The target was the ribosome assembly RNA-binding protein YhbY from Bacillota.

Target sequence: MLTGKQKSFLRSLANTMEPIIQVGKGGVTETVASAVDQALIARELVKISVLNNCLEPVDAVAQDLVKATDSELVQQLGKKILLYRHNPDNPVINFSSGQ

Starting nanobody, numbered sequentially along the chain: QVQLVESGGGLVQAGGSLRLSCAASGRTIDDYVAGWYRQAPGKQRELVAAISPDGLTAYGDFVKGRFTISRGNAKNTVYLQMNSLSVEDTAVYYCAAWESPPEDDEDYDGSTPVYWGQGTQVTVSS

All structures and effects on binding were computed, not measured, and reflect how a predictive model judged the interface.

## Trial 1: V33→Y

The predicted effect of V33→Y in CDR1 was negative, so the starting design remained the reference. Valine had only grazed target F9 and S12, whereas tyrosine rested against both. However, binder W98 and P101 lost their hydrogen bonds to target S12 and S8, respectively, suggesting that the large ring disturbed the neighbouring CDR3.

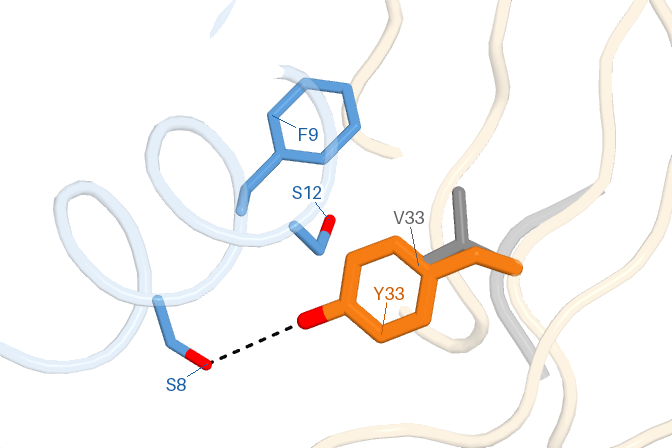
V33→Y, with the old side chain in gray, the new one in orange and target S8, F9 and S12 in blue. Only one of the repeated predictions is pictured each time, with dashes for its possible hydrogen bonds; a bond that most other predictions lack is treated as absent in the text.

## Trial 2: E106→W

E106→W in CDR3 had a neutral predicted effect and was not kept. Glutamate had lain against target R11, while tryptophan met the hydrophobic L73 and V74 instead, apparently an even exchange.

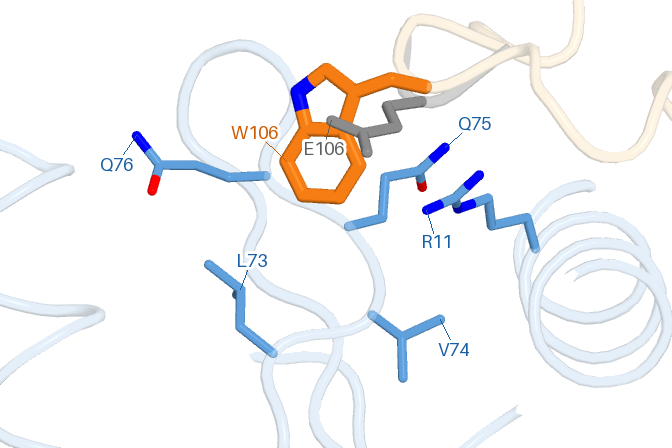
E106→W with target R11, L73, V74, Q75 and Q76.

## Trial 3: A58→Y

For A58→Y in CDR2, the predicted effect was negative, and alanine stayed. Tyrosine preserved the contacts with target F9 and I93 and also reached L13, but binder W98 lost its packing against target S12. That loss, or the cost of placing a hydroxyl in a nonpolar patch, may have outweighed the gain.

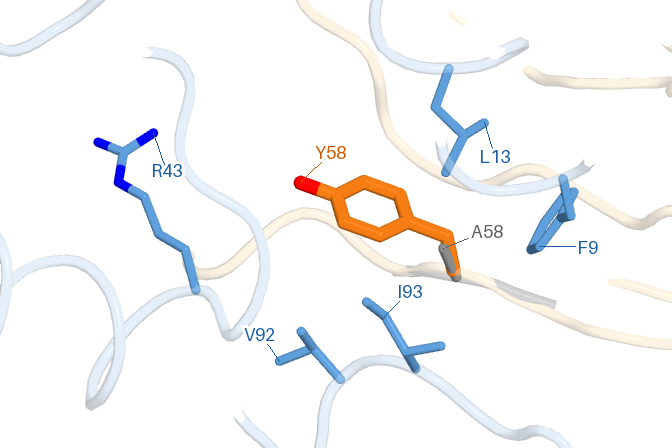
A58→Y among target F9, L13, R43, V92 and I93.

## Trial 4: S52→Y

S52→Y in CDR2 had a strongly negative predicted effect and was discarded. Serine had sat directly against target F9, and the tyrosine variant could not be placed reliably on the target. There was probably too little room beside F9 for another aromatic ring.

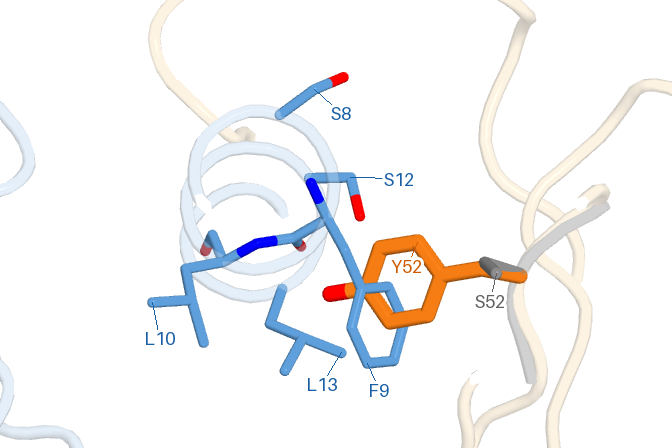
S52→Y laid onto the reference pose, with target S8, F9, L10, S12 and L13.

## Trial 5: S52→R

The predicted effect of S52→R was strongly negative, leaving the reference unchanged. With arginine replacing the serine next to target F9, no dependable binding arrangement emerged. A long, charged side chain plausibly fitted poorly against this aromatic surface.

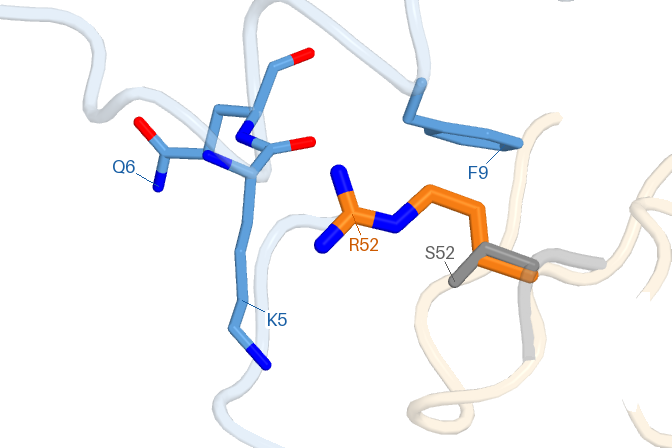
S52→R superimposed on the reference pose, with target K5, Q6 and F9.

## Trial 6: S100→L

S100→L in CDR3 had a positive predicted effect, and the variant became the reference. Serine had scarcely reached target S8, whereas leucine settled against F9, a suitable partner for a nonpolar side chain. Binder V33 also closed on F9, W98 gained a hydrogen bond to target S12, and binder D61 met target R43. Binder A50 and A58 lost packing with target F9 and I93, respectively, but better burial of F9 from the CDR3 side may have more than compensated.

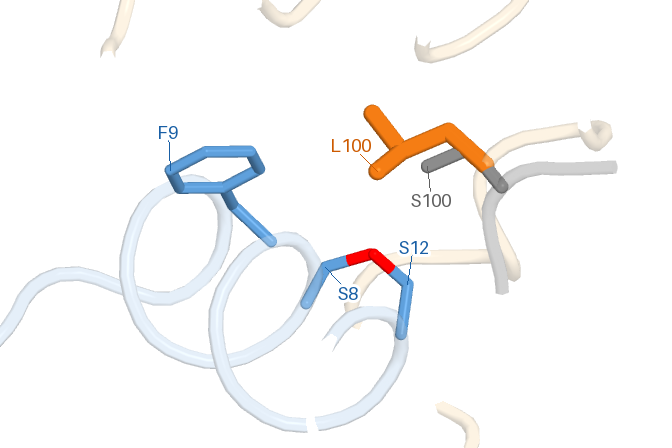
S100→L beside target S8, F9 and S12.

## Trial 7: A58→L

Against the new reference, the predicted effect of A58→L in CDR2 was negative, and the edit was dropped. Leucine added target L13 and I93 to alanine's contact with F9, and binder D61 formed a salt bridge with target R43. These apparent gains did not explain the result.

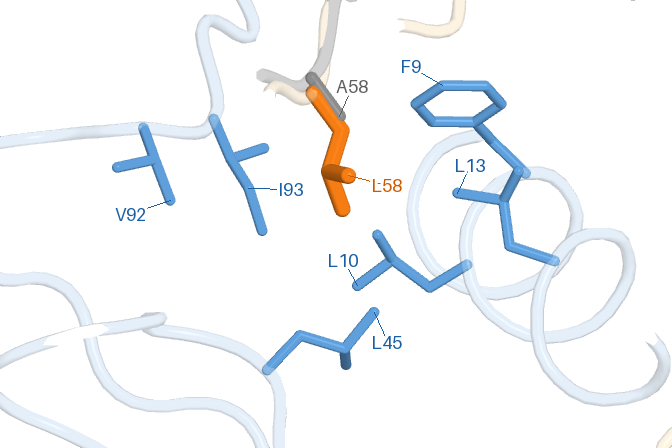
A58→L with target F9, L10, L13, L45, V92 and I93.

## Trial 8: V114→I

V114→I in CDR3 gave a positive predicted effect and joined L100 in the reference. Valine had just brushed target N15, and isoleucine made firmer contact without changes elsewhere. Its extra carbon probably closed a small gap while preserving the branched shape of the side chain.

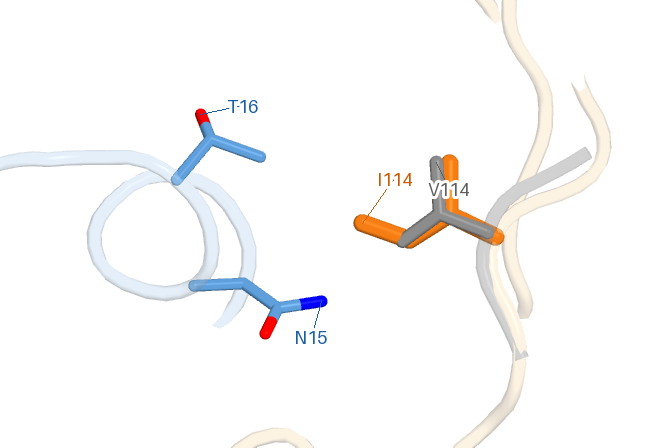
V114→I next to target N15 and T16.

## Trial 9: V33→E

With V33→E in CDR1, the predicted effect was negative, so valine was retained. Glutamate maintained contact with target F9 and added a hydrogen bond to S12, but binder L100 and Y108 lost their packing against target F9 and R11, respectively. The new bond may not have repaid the cost of bringing a charge into the nonpolar cluster around F9.

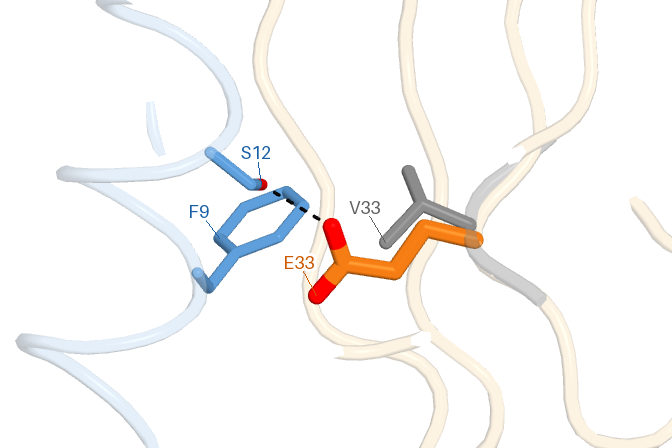
V33→E with target F9 and S12.

## Trial 10: D107→T

The predicted effect of D107→T in CDR3 was neutral, and the reference stood. Both side chains only skimmed the target strand around Q75 and L77. Nearby backbone hydrogen bonds shifted, with binder G110 gaining one to target N15 while binder E103 and E106 lost theirs to target R11 and Q75. Together with added packing between binder P101 and target S8, these changes may have cancelled out.

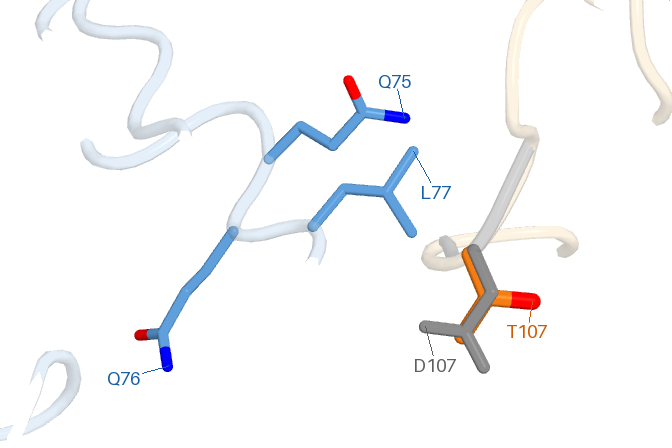
D107→T alongside target Q75, Q76 and L77.

## Trial 11: S52→N

S52→N in CDR2 was negative in its predicted effect and was not adopted. Asparagine still contacted target F9, but binder V33 lost its hold on that ring, and binder W98 and E103 lost hydrogen bonds to target S12 and R11. Along with the tyrosine and arginine results, this suggested a tight site where even modest enlargement unsettled the neighbours.

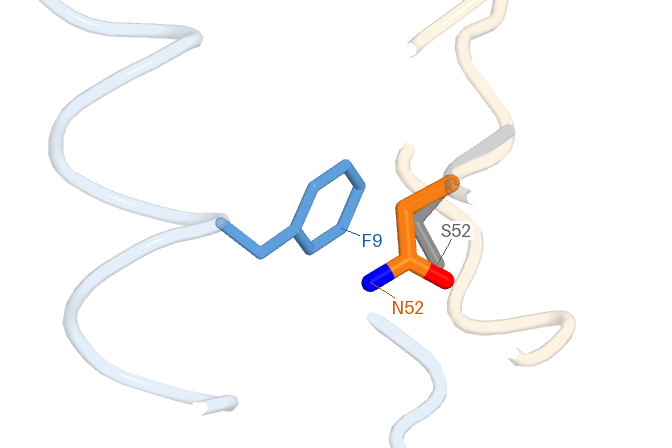
S52→N against target F9.

## Trial 12: T112→S

T112→S in CDR3 made no appreciable difference to predicted binding and was not carried forward. Threonine had made marginal contact with target N15, and serine had no consistent partner. The lost methyl group therefore seemed to contribute little.

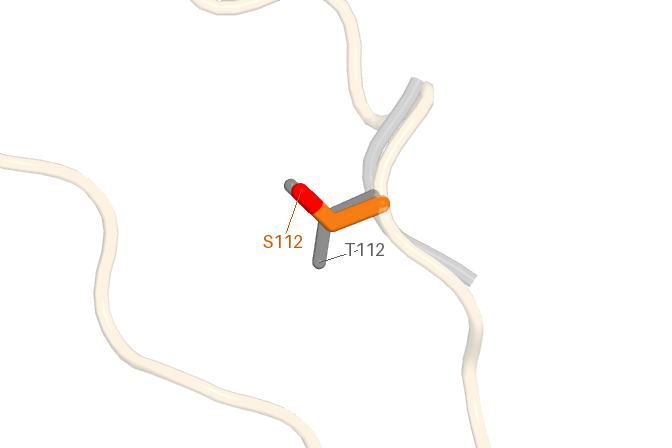
T112→S, with no target residue near enough to be drawn.

## Trial 13: G55→T

For G55→T in CDR2, the predicted effect was neutral, and glycine stayed. Glycine had lightly touched target S96, while threonine formed a hydrogen bond to the backbone of target G98. A bond so near the end of the target chain, where flexibility and competition from water are likely, may have been worth little.

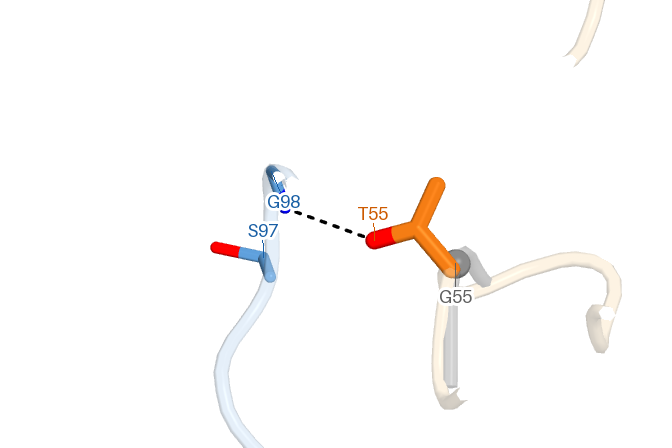
G55→T near target S97 and G98.

## Trial 14: L100→N

L100→N in CDR3 produced a negative predicted effect, so the reference kept leucine. Close packing against target F9 gave way to glancing contacts with S8, F9 and S12, and binder W98 lost a hydrogen bond to target S12. Like the original serine, polar asparagine appeared less able than leucine to cover the aromatic ring.

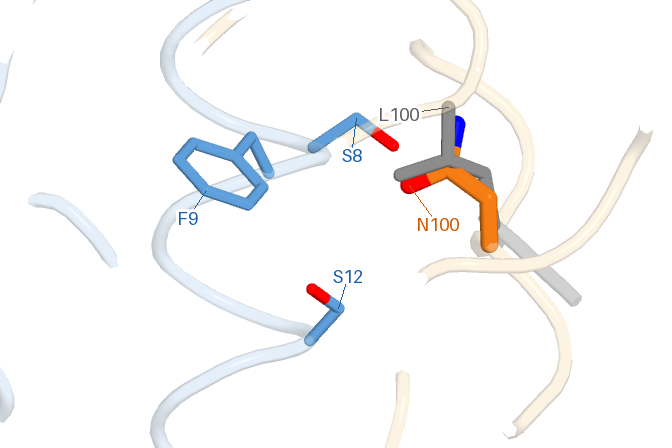
L100→N with target S8, F9 and S12.

## Trial 15: A50→D

The predicted effect of A50→D in CDR2 was strongly negative, and the edit was rejected. Alanine had lain at the edge of target F9 and L13, and the aspartate variant yielded no trustworthy model of the complex. Burying a carboxylate beside these hydrophobic residues was a likely cause.

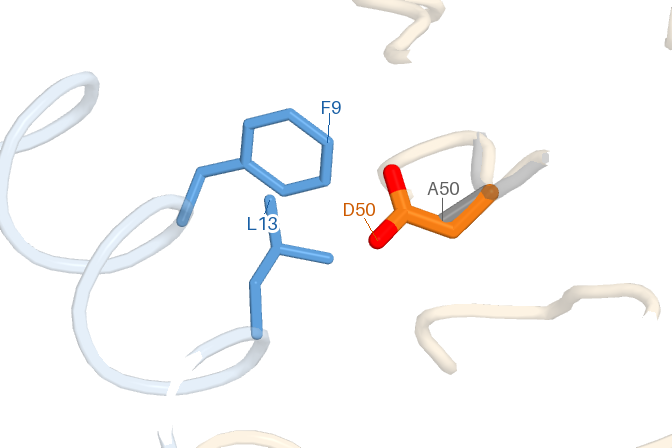
A50→D laid onto the reference pose, with target F9 and L13.

## Trial 16: A50→P

A50→P had a strongly negative predicted effect, leaving alanine in place. Proline pressed more closely against target F9 and L13, and other contacts formed, although binder D54 lost its packing with target K5. The contacts did not account for so large a penalty. Proline restricts the backbone and lacks an amide hydrogen, so it may have strained the strand leading into CDR2.

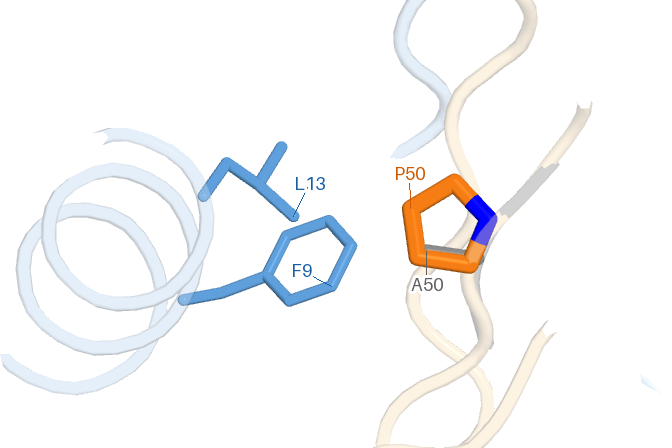
A50→P beside target F9 and L13.

## Trial 17: D109→G

D109→G in CDR3 was neutral in its predicted effect and was set aside. Aspartate had made only faint contact with target L77, and glycine was similarly peripheral to N15 and L77. The acidic side chain appeared dispensable for this interface.

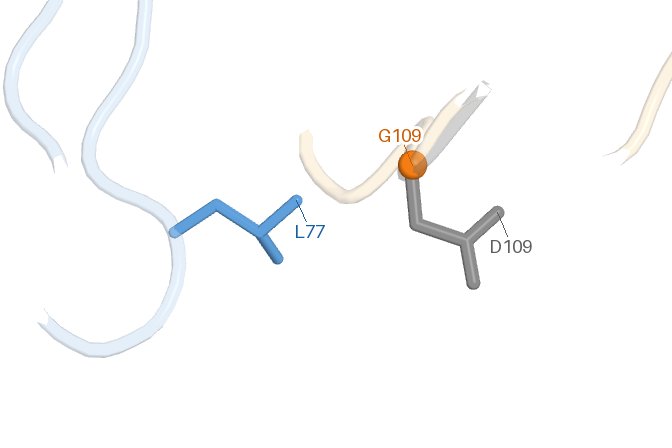
D109→G near target L77.

## Trial 18: L56→M

The predicted effect of L56→M in CDR2 was positive, and the edit entered the reference. Methionine retained leucine's contacts with target F9 and F95 and extended to K5 and Q6. Its longer, unbranched side chain probably adapted better to the space between the target's N-terminal helix and C-terminal loop.

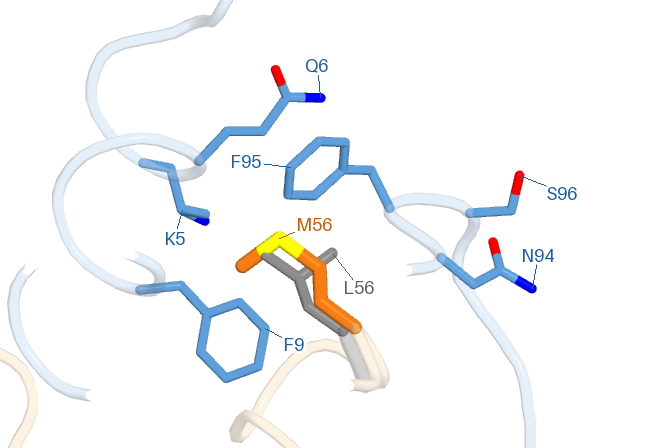
L56→M among target K5, Q6, F9, N94, F95 and S96.

## Trial 19: A58→F

A58→F in CDR2 had a neutral predicted effect and was not retained. Alanine had contacted only target F9, whereas phenylalanine also reached L13, M17 and I93, and binder L47 met target L13. The broader contact brought no predicted benefit, but it showed that a large residue could fit. Size alone therefore did not explain the tyrosine and leucine results, although those edits were made on earlier references.

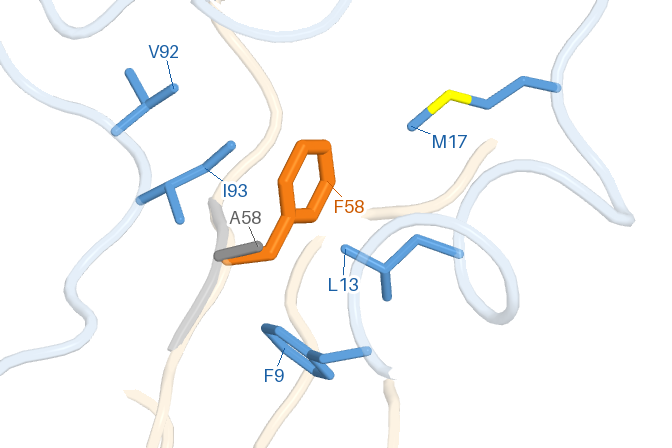
A58→F with target F9, L13, M17, V92 and I93.

## Final design and target preferences

The best design was the variant from trial 18, which combined S100→L, V114→I and L56→M. Relative to the start, their joint predicted effect was strongly positive.

Final sequence: QVQLVESGGGLVQAGGSLRLSCAASGRTIDDYVAGWYRQAPGKQRELVAAISPDGMTAYGDFVKGRFTISRGNAKNTVYLQMNSLSVEDTAVYYCAAWELPPEDDEDYDGSTPIYWGQGTQVTVSS

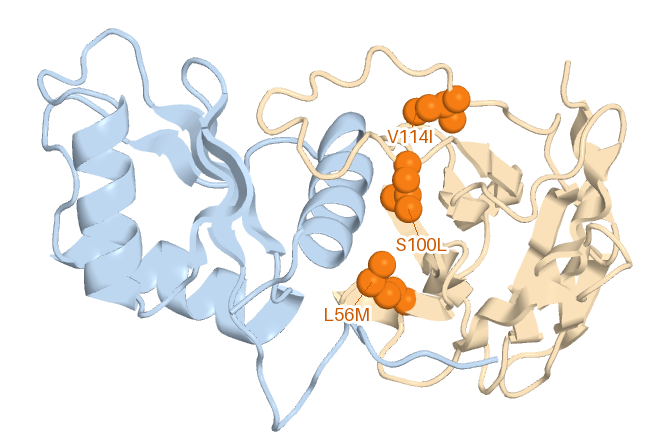
The final complex, with the target in pale blue, the binder in pale orange and the side chains that differ from the start as orange spheres.

The predictions favored a binder that closely enclosed target F9, here through V33, A50, S52, M56, A58 and L100. Nonpolar leucine was preferred to serine or asparagine at position 100, and flexible methionine to leucine at 56. Positions 50 and 52 did best with small alanine and serine, and position 33 with compact, uncharged valine. Alanine sufficed at 58, where only phenylalanine matched it. Farther along the target helix, N15 was better served by isoleucine than by valine at binder position 114.

A largely polar rim surrounded this centre in the final model. Binder D54 formed a salt bridge with target K5, and binder Y37 and W98 hydrogen-bonded to target T16 and S12. The backbones of binder T57 and Y59 paired with those of target N94 and V92, while the CDR3 backbone bonded to target S8, R11 and Q75. Most of these binder positions were not varied, so their side-chain preferences remained untested. Edits at 55, 106, 107, 109 and 112 were tolerated without predicted gain.

The predictions disfavored enlarging position 52, placing charge next to target F9 at 33, 50 or 52, and introducing proline at 50, tyrosine at 33, or tyrosine or leucine at 58. Added contacts alone were a poor guide, and the favored edits were modest nonpolar changes that brought a side chain snugly against the target helix.